Student: A glutamate held by a heavy-chain loop stands out at this site on the target, a DUF5615 domain-containing protein. The binder is an antibody Fv, numbered sequentially along each chain.

Target: MKLLLDENVDVRFKFRFENTIHEVFTVRDMEWNGIKNGKLLQLAAEKGFNAFLCVDKNLPYQQNLTTLALPVIVLNVHRNVLPSLKQLLPDLLVLLNQTLKNQVYIVG

Starting design: VH: EVQLVESGGGLVKPGGSLKLSCAASGFTSDISLQSWVRQTPEKRLEWVAMIYAVGGSTYYPDSVKGRFTISRDNAKNTLYLQMSSLRSEDTAMYYCARRDLRTNREYWGQGTLVTVSS VL: DIQMTQSPASQSASLGESVTITCLASQTINYIDAWYQQKPGKSPQLLIYADDLLQDGVPSRFSGSGSGTKFSFKISSLQAEDFVSYYCQQDKNNLWTFGGGTKLEIK

Predicted structure:
Amino acid sequence: MKLLLDENVDVRFKFRFENTIHEVFTVRDMEWNGIKNGKLLQLAAEKGFNAFLCVDKNLPYQQNLTTLALPVIVLNVHRNVLPSLKQLLPDLLVLLNQTLKNQVYIVG
Amino acid sequence: EVQLVESGGGLVKPGGSLKLSCAASGFTSDISLQSWVRQTPEKRLEWVAMIYAVGGSTYYPDSVKGRFTISRDNAKNTLYLQMSSLRSEDTAMYYCARRDLRTNREYWGQGTLVTVSS
Amino acid sequence: DIQMTQSPASQSASLGESVTITCLASQTINYIDAWYQQKPGKSPQLLIYADDLLQDGVPSRFSGSGSGTKFSFKISSLQAEDFVSYYCQQDKNNLWTFGGGTKLEIK
């Protein structure tokens, strides 16, 4: 899958997908900093992204959930730090092997 | 087989202008961050310009903002640095660099020398 | 602007020893973007990125660590080719800054 990481996800998490089939880019990599979340998801879908990964549990509810442009995956961590994100990776990879609907998924 | 080759360096008087080129070959992806980094005679490394190849956003440090312009010609796979209002402190070896944003592999050219002197 | 204070500026060491180079950021950064090696007359080459990830082909005797404002680069079991210059670099907010460099010299 082609995955987009939200700005608030530790960029080093991107590199934990090395040796997987997934291609991972950050919002900064795409130069989409500061774009509103609704527009961001639309741009990501247009550019061929398959899912958006974030740590902000409120971000999906700032959107109209009936019109999500692509799957949104919330990385549910107690602390937004790399060790906590790494612990979610096995469950995240299982989720990413499924066909995803344009809805909110929670890992963790 | 990946190669970056800088050209266009030389001697220029203070207040003058110069355009550097960086020809790229052997790259399989254009999702990249492309930059110019200079090394002063004192061996300090200083970043002077950056461009994202996909969206074309540019970034500059305050020391060169308004005087230097980074640009690309995608058809020629060439990166440029237009320098104007040159000062003696701009004397340096100028390197182009390219980071593949998918893999984080990074490539540098051999550099081109710019000397700003009366 | 984020300044990177790299120390030491120079270091003498013998073959087989280990050395540690430190970069101190003037404000908190999440990670250090890169550690570069530069041989005389050559361009910089990326050794380590994103704190501790080795670039392809870089020997495991090179390592990186750190957090917050203090970041370290270590070479274990020094080899003759390692006695060159090293630089750290941070990239927060798309504004790159480099450390002042460390020249490693054979004793």

Tutor: That is target E31. All the structures and binding effects we discuss are computed predictions rather than measurements. Each mutant is compared with the template, the best design so far.

Student: What about heavy-chain G55->L/R102->K with light-chain K92->G? G55's backbone hydrogen-bonds to target E31, R102 pairs with target E23 and lies against F25, and K92 has no steady contact.

Tutor: A predicted gain, so this becomes the template. K102 keeps the arginine's contacts, L55 adds packing on E31, and heavy-chain V54 now engages target M30 and E31. The snugger loop may explain it, though no substitution is isolated.

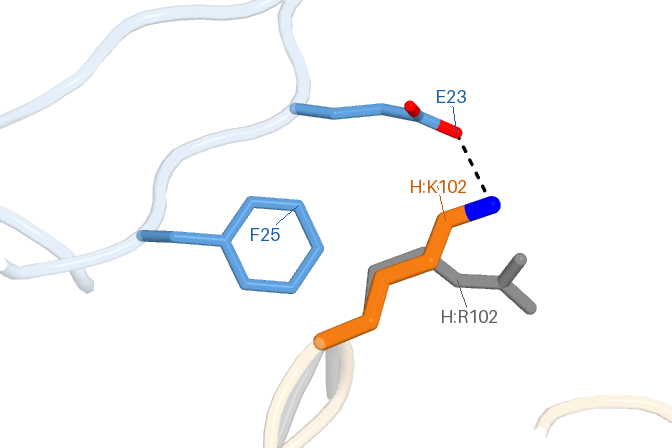
Heavy-chain R102->K beside target E23 and F25, with the old side chain gray, the new one orange and target residues blue. These views use one predicted model apiece and draw its polar contacts as dashes; only those that persist from model to model count as bonds in the text.

Student: And heavy-chain L55->R/K102->H with light-chain A50->L/N94->Y? L55 holds target E31, K102 pairs with E23, A50 meets target R12 and F15, and N94 hydrogen-bonds to target R28.

Tutor: Predicted binding is much weaker. All four positions still touch the target, but H102 loses the salt bridge. Histidine is mostly neutral, so it probably suits E23 poorly.

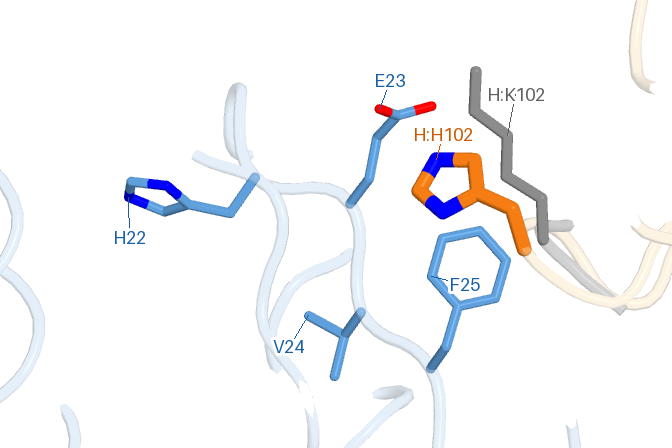
Heavy-chain K102->H beside target E23 and F25.

Student: What of light-chain N30->E/D91->W/N94->W? N30 grazes target R12, while D91 forms a salt bridge and N94 a hydrogen bond with target R28.

Tutor: They are expected to reduce affinity. W94 lies against target R28, E31 and N33, but W91 hardly reaches R28, and two heavy-chain backbone bonds to E31 disappear. Aromatic bulk seems a poor replacement for charge pairing.

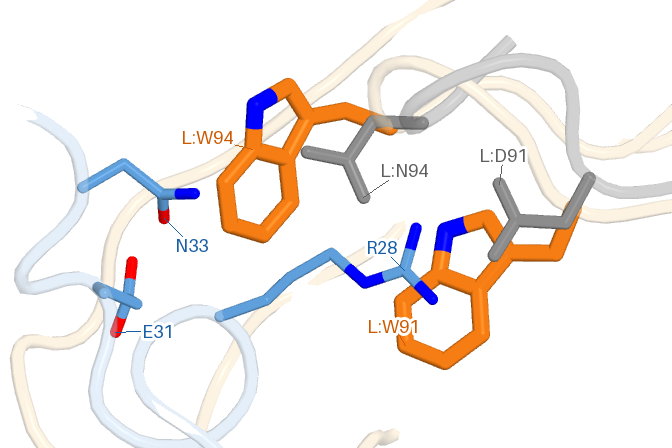
Light-chain D91->W/N94->W near target R28, E31 and N33.

Student: How about heavy-chain L55->W/L101->I with light-chain L53->V? L55 holds target E31, L101 bonds through its backbone to target K14 and touches D29, and L53 rests on target F15.

Tutor: A large predicted loss. The complex has no reliable arrangement, so contacts cannot explain it.

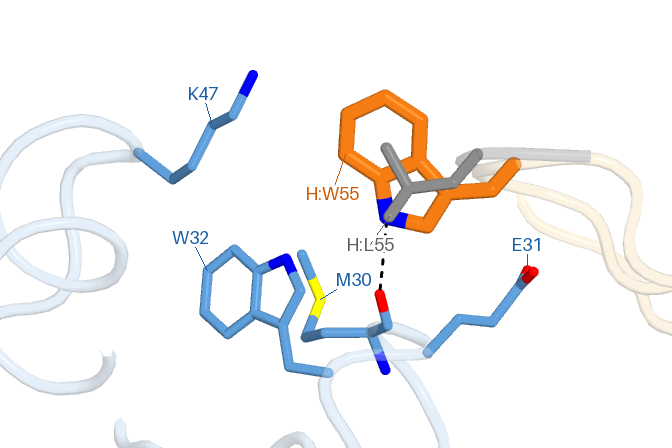
Heavy-chain L55->W near target M30, E31 and W32.

Student: Heavy-chain S57 hydrogen-bonds to target E31, and light-chain D91 pairs with target R28. What does S57->Y/D91->W do?

Tutor: This mutant is expected to be a much weaker binder, and its placement is uncertain. Large rings may fit badly where small polar groups meet those charges.

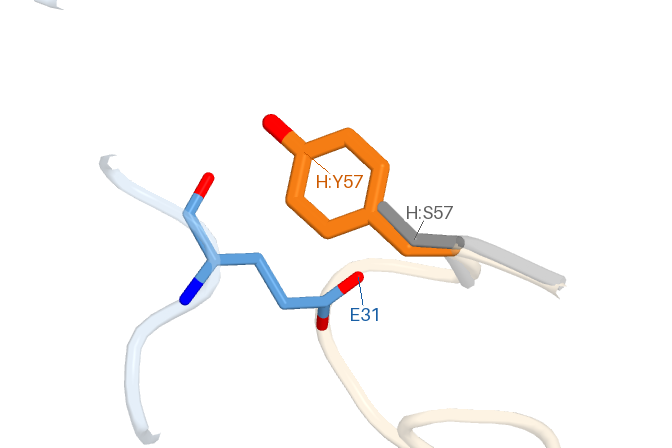
Heavy-chain S57->Y by target E31, overlaid on the template's pose.

Student: And heavy-chain V54->L/L55->N with light-chain N30->Y/Y31->W? The heavy-chain pair covers target M30 and E31, N30 grazes target R12, and Y31 lies on target V11 and R12.

Tutor: Predicted binding is far weaker. Without a dependable structure, the cause stays open.

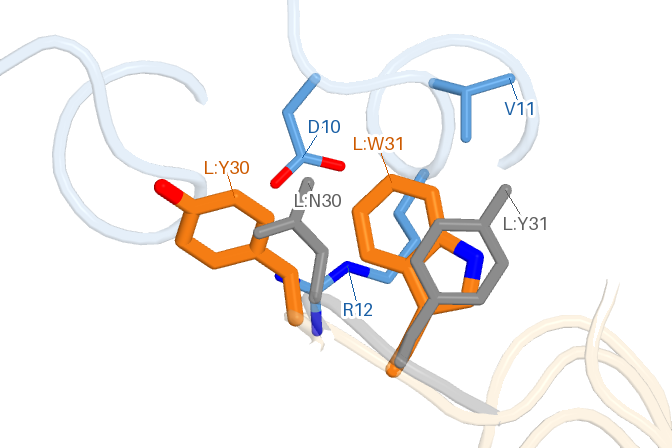
Light-chain N30->Y/Y31->W near target D10, V11 and R12, overlaid on the template's pose.

Student: Heavy-chain V54 contacts target M30 and E31, and light-chain D51 forms a salt bridge with target R12. What about V54->K/D51->Q?

Tutor: That is expected to reduce affinity sharply. No trustworthy pose emerges, but placing a charge by methionine and removing arginine's acidic partner could both hurt.

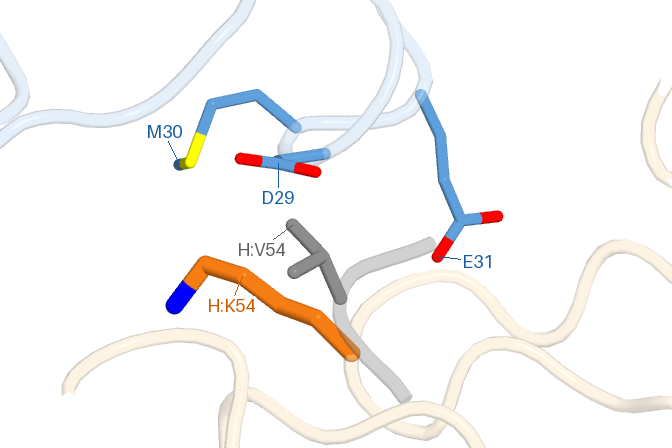
Heavy-chain V54->K near target D29, M30 and E31.

Student: What of heavy-chain A53->R with light-chain Y49->L/D51->Q/N94->W? A53 skims target E31, Y49 touches target F15 and hydrogen-bonds to E18, and D51 and N94 hold target R12 and R28.

Tutor: A predicted loss. L49 and W94 offer packing, but the three light-chain polar links vanish. That probably outweighs a new salt bridge from light-chain D52 to target R16.

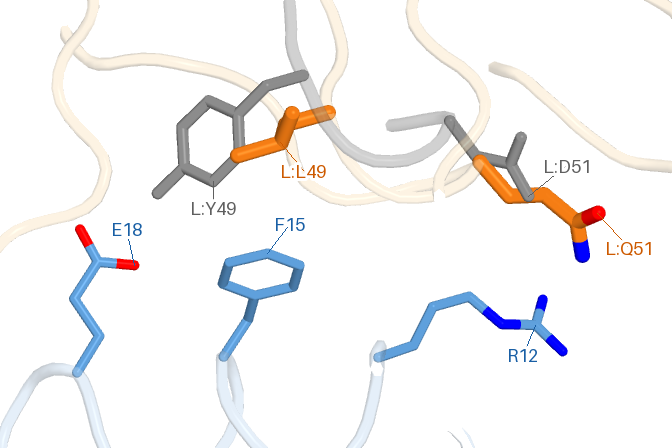
Light-chain Y49->L/D51->Q beside target R12, F15 and E18.

Student: Heavy-chain I31 rests on target F25, and light-chain N94 bonds to target R28. How does I31->Y/N94->Q fare?

Tutor: Predicted binding is weaker. Heavy-chain Y31 keeps F25, reaches target M30 and hydrogen-bonds to target K2, while Q94 only leans on R28. These mixed changes offer no clear explanation.

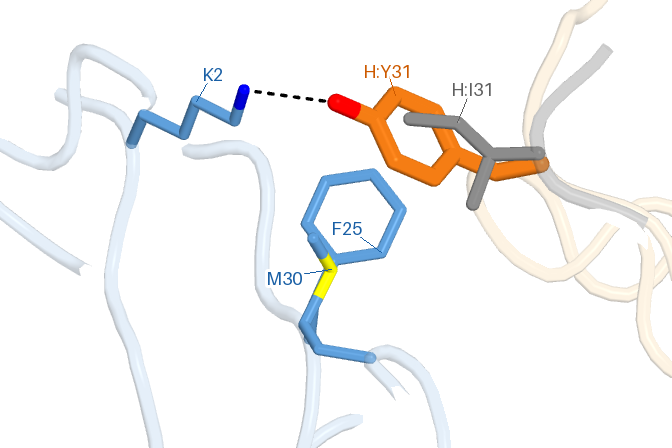
Heavy-chain I31->Y with target K2, F25 and M30.

Student: And heavy-chain L55->A with light-chain Y49->V? L55 holds target E31, and Y49 spans target F15 and E18.

Tutor: The mutant is expected to be a weaker binder. Both smaller residues retain packing but lose their hydrogen bonds, and heavy-chain V54 releases target M30 and E31. New hydrogen bonds elsewhere apparently fail to compensate.

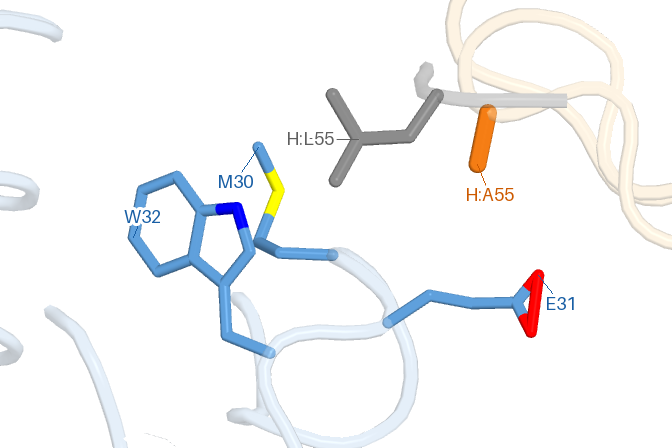
Heavy-chain L55->A near target M30, E31 and W32.

Student: What about heavy-chain L101->M with light-chain D51->Y? L101 contacts target K14 and D29, and D51 pairs with target R12.

Tutor: They bring a predicted loss. M101 reaches target F25 but gives up the backbone bond to K14, while Y51 swaps the salt bridge for a hydrogen bond and packing. Either trade could be responsible.

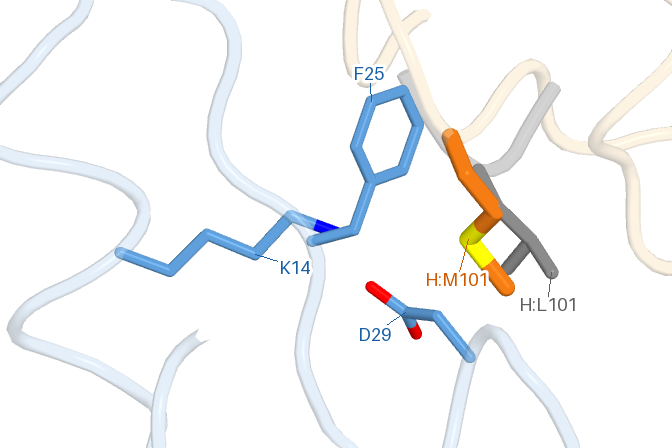
Heavy-chain L101->M among target K14, F25 and D29.

Student: And heavy-chain A53->S/L55->G/K102->L? A53 skims target E31, L55 presses against it, and K102 meets target E23 and F25.

Tutor: These are expected to reduce affinity. S53 has no steady contact, G55 keeps only its backbone bond, and L102 packs without a salt bridge. The missing packing and charge are both plausible causes.

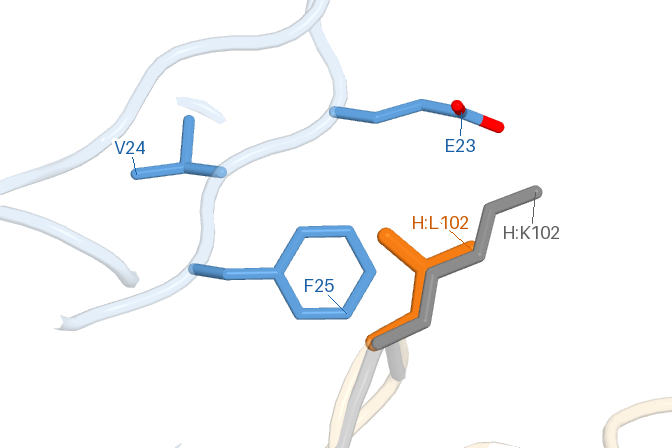
Heavy-chain K102->L beside target E23, V24 and F25.

Student: What of heavy-chain A53->S/S57->N? A53 skims target E31, while S57 packs against it and bonds through backbone and side chain.

Tutor: The pair is expected to enhance affinity and joins the template. The kinds of contact are unchanged, so they don't explain the gain. Asparagine's amide might simply meet E31 at a better angle.

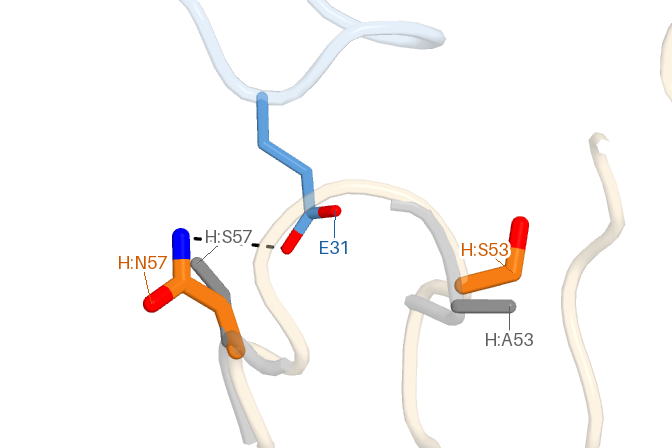
Heavy-chain A53->S/S57->N around target E31.

Student: How about heavy-chain G56->L/L101->V? Their backbones bond to target E31 and K14 respectively, and L101 also touches target D29.

Tutor: Predicted binding is much weaker. Both bonds survive and V101 adds target F25, so the contacts give no reason. Perhaps the loop needs a backbone shape that glycine adopts more easily.

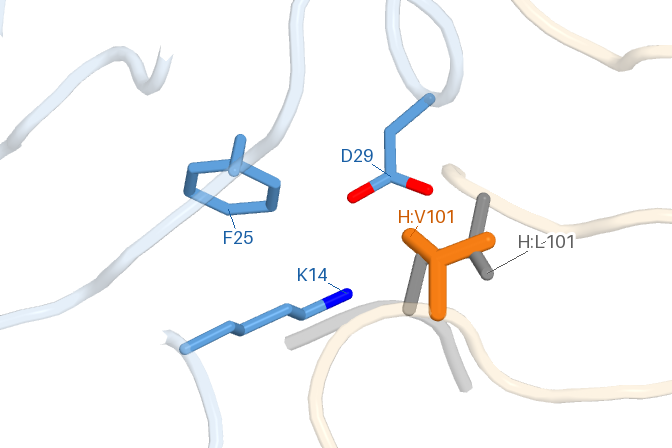
Heavy-chain L101->V among target K14, F25 and D29.

Student: And heavy-chain S32->Y with light-chain N30->K/I32->Y/L53->N? Neither S32 nor I32 has a steady contact, N30 grazes target R12, and L53 rests on target F15.

Tutor: Predicted binding is stronger, and all four enter the template. Light-chain Y32 now covers target V11 and R12, light-chain Y31 shifts onto target R28, and light-chain D52 pairs with target R16. Heavy-chain Y32 and light-chain K30 lack steady contacts, N53 only brushes the target, and light-chain N94 loses its R28 bond. Broader coverage of the arginines may outweigh those losses.

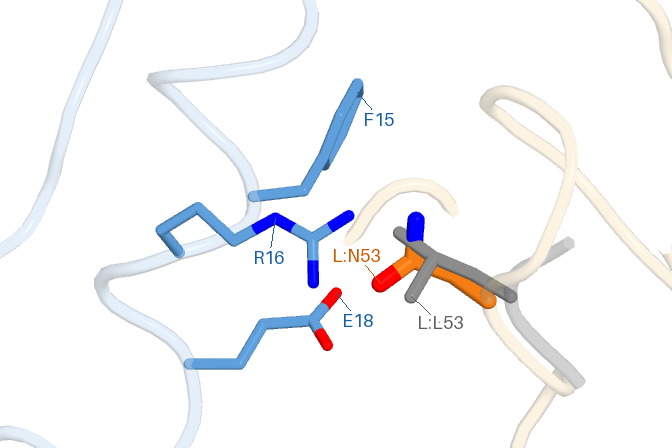
Light-chain L53->N near target F15, R16 and E18.

Student: What about light-chain D91->Y/N93->E? D91 pairs with target R28, which N93 scarcely reaches.

Tutor: A large predicted loss. Y91 makes a backbone bond to R28, but the salt bridge goes, as does light-chain D52's with target R16. E93 hardly touches R28, suggesting that an acid must be precisely placed to help.

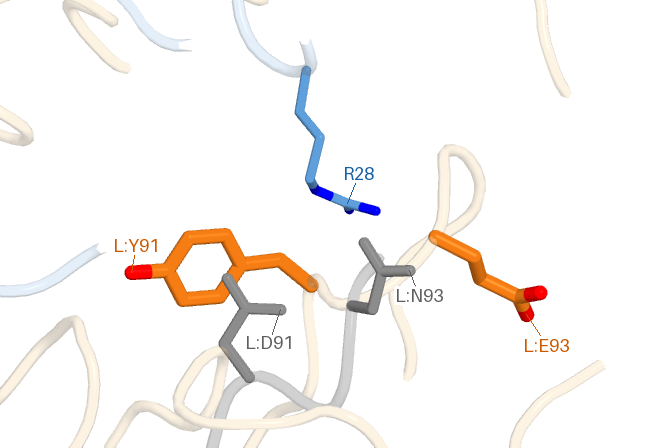
Light-chain D91->Y/N93->E beside target R28.

Student: And heavy-chain L101->A with light-chain Y31->D/Y49->D/A50->V? L101 contacts target K14 and D29, Y31 target V11 and R28, Y49 target F15 and E18, and A50 target F15.

Tutor: This is expected to be a far weaker binder. A101 and V50 keep their positions' contacts. D31 pairs with target R12 but sits near target D10, a like charge, while D49 loses E18 and nearly leaves F15. Repulsion and lost aromatic packing probably contribute.

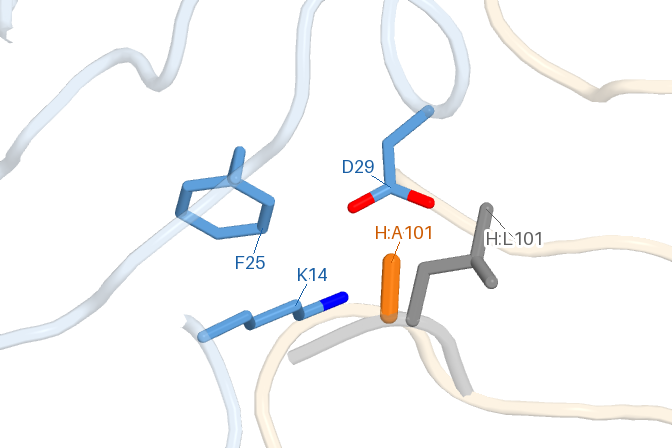
Heavy-chain L101->A among target K14, F25 and D29.

Student: Which design is best overall?

Tutor: The one carrying heavy-chain S32->Y/A53->S/G55->L/S57->N/R102->K and light-chain N30->K/I32->Y/L53->N/K92->G. Its predicted binding is much stronger than the starting design's, and its interface is modelled with confidence.

Final design: VH: EVQLVESGGGLVKPGGSLKLSCAASGFTSDIYLQSWVRQTPEKRLEWVAMIYSVLGNTYYPDSVKGRFTISRDNAKNTLYLQMSSLRSEDTAMYYCARRDLKTNREYWGQGTLVTVSS VL: DIQMTQSPASQSASLGESVTITCLASQTIKYYDAWYQQKPGKSPQLLIYADDNLQDGVPSRFSGSGSGTKFSFKISSLQAEDFVSYYCQQDGNNLWTFGGGTKLEIK

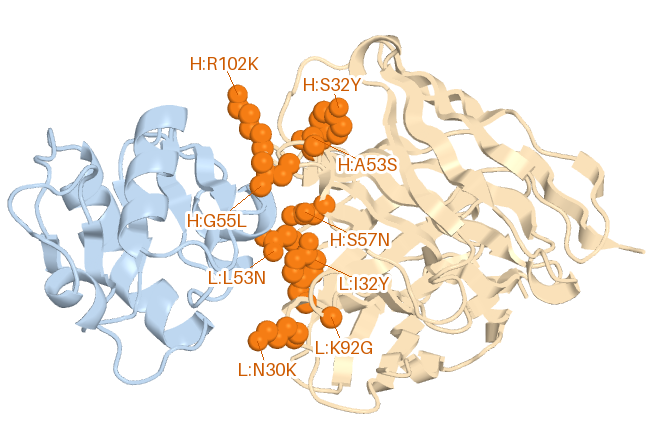
The final complex, with the target pale blue, the binder pale orange and side chains that differ from the start as orange spheres.

Student: So what does this target want from a binder?

Tutor: The predictions favor surrounding target E31 with backbone hydrogen bonds from heavy-chain positions 54 to 57, using aliphatic V54 and L55, flexible G56 and small, polar N57. They also favor heavy-chain L101 by target K14 and D29, and a positive charge at heavy-chain 102 against target E23.

On the light-chain side, they favor acidic D51, D52 and D91 facing target R12, R16 and R28. Tyrosines at 31 and 32 cover target V11 and nearby arginines, and another at 49 spans target F15 and E18.

Because substitutions come in groups, individual roles remain inferences. Still, the predictions argue against crowding the E31 loop with large rings, putting an acid beside target D10, or trading salt bridges for bulk.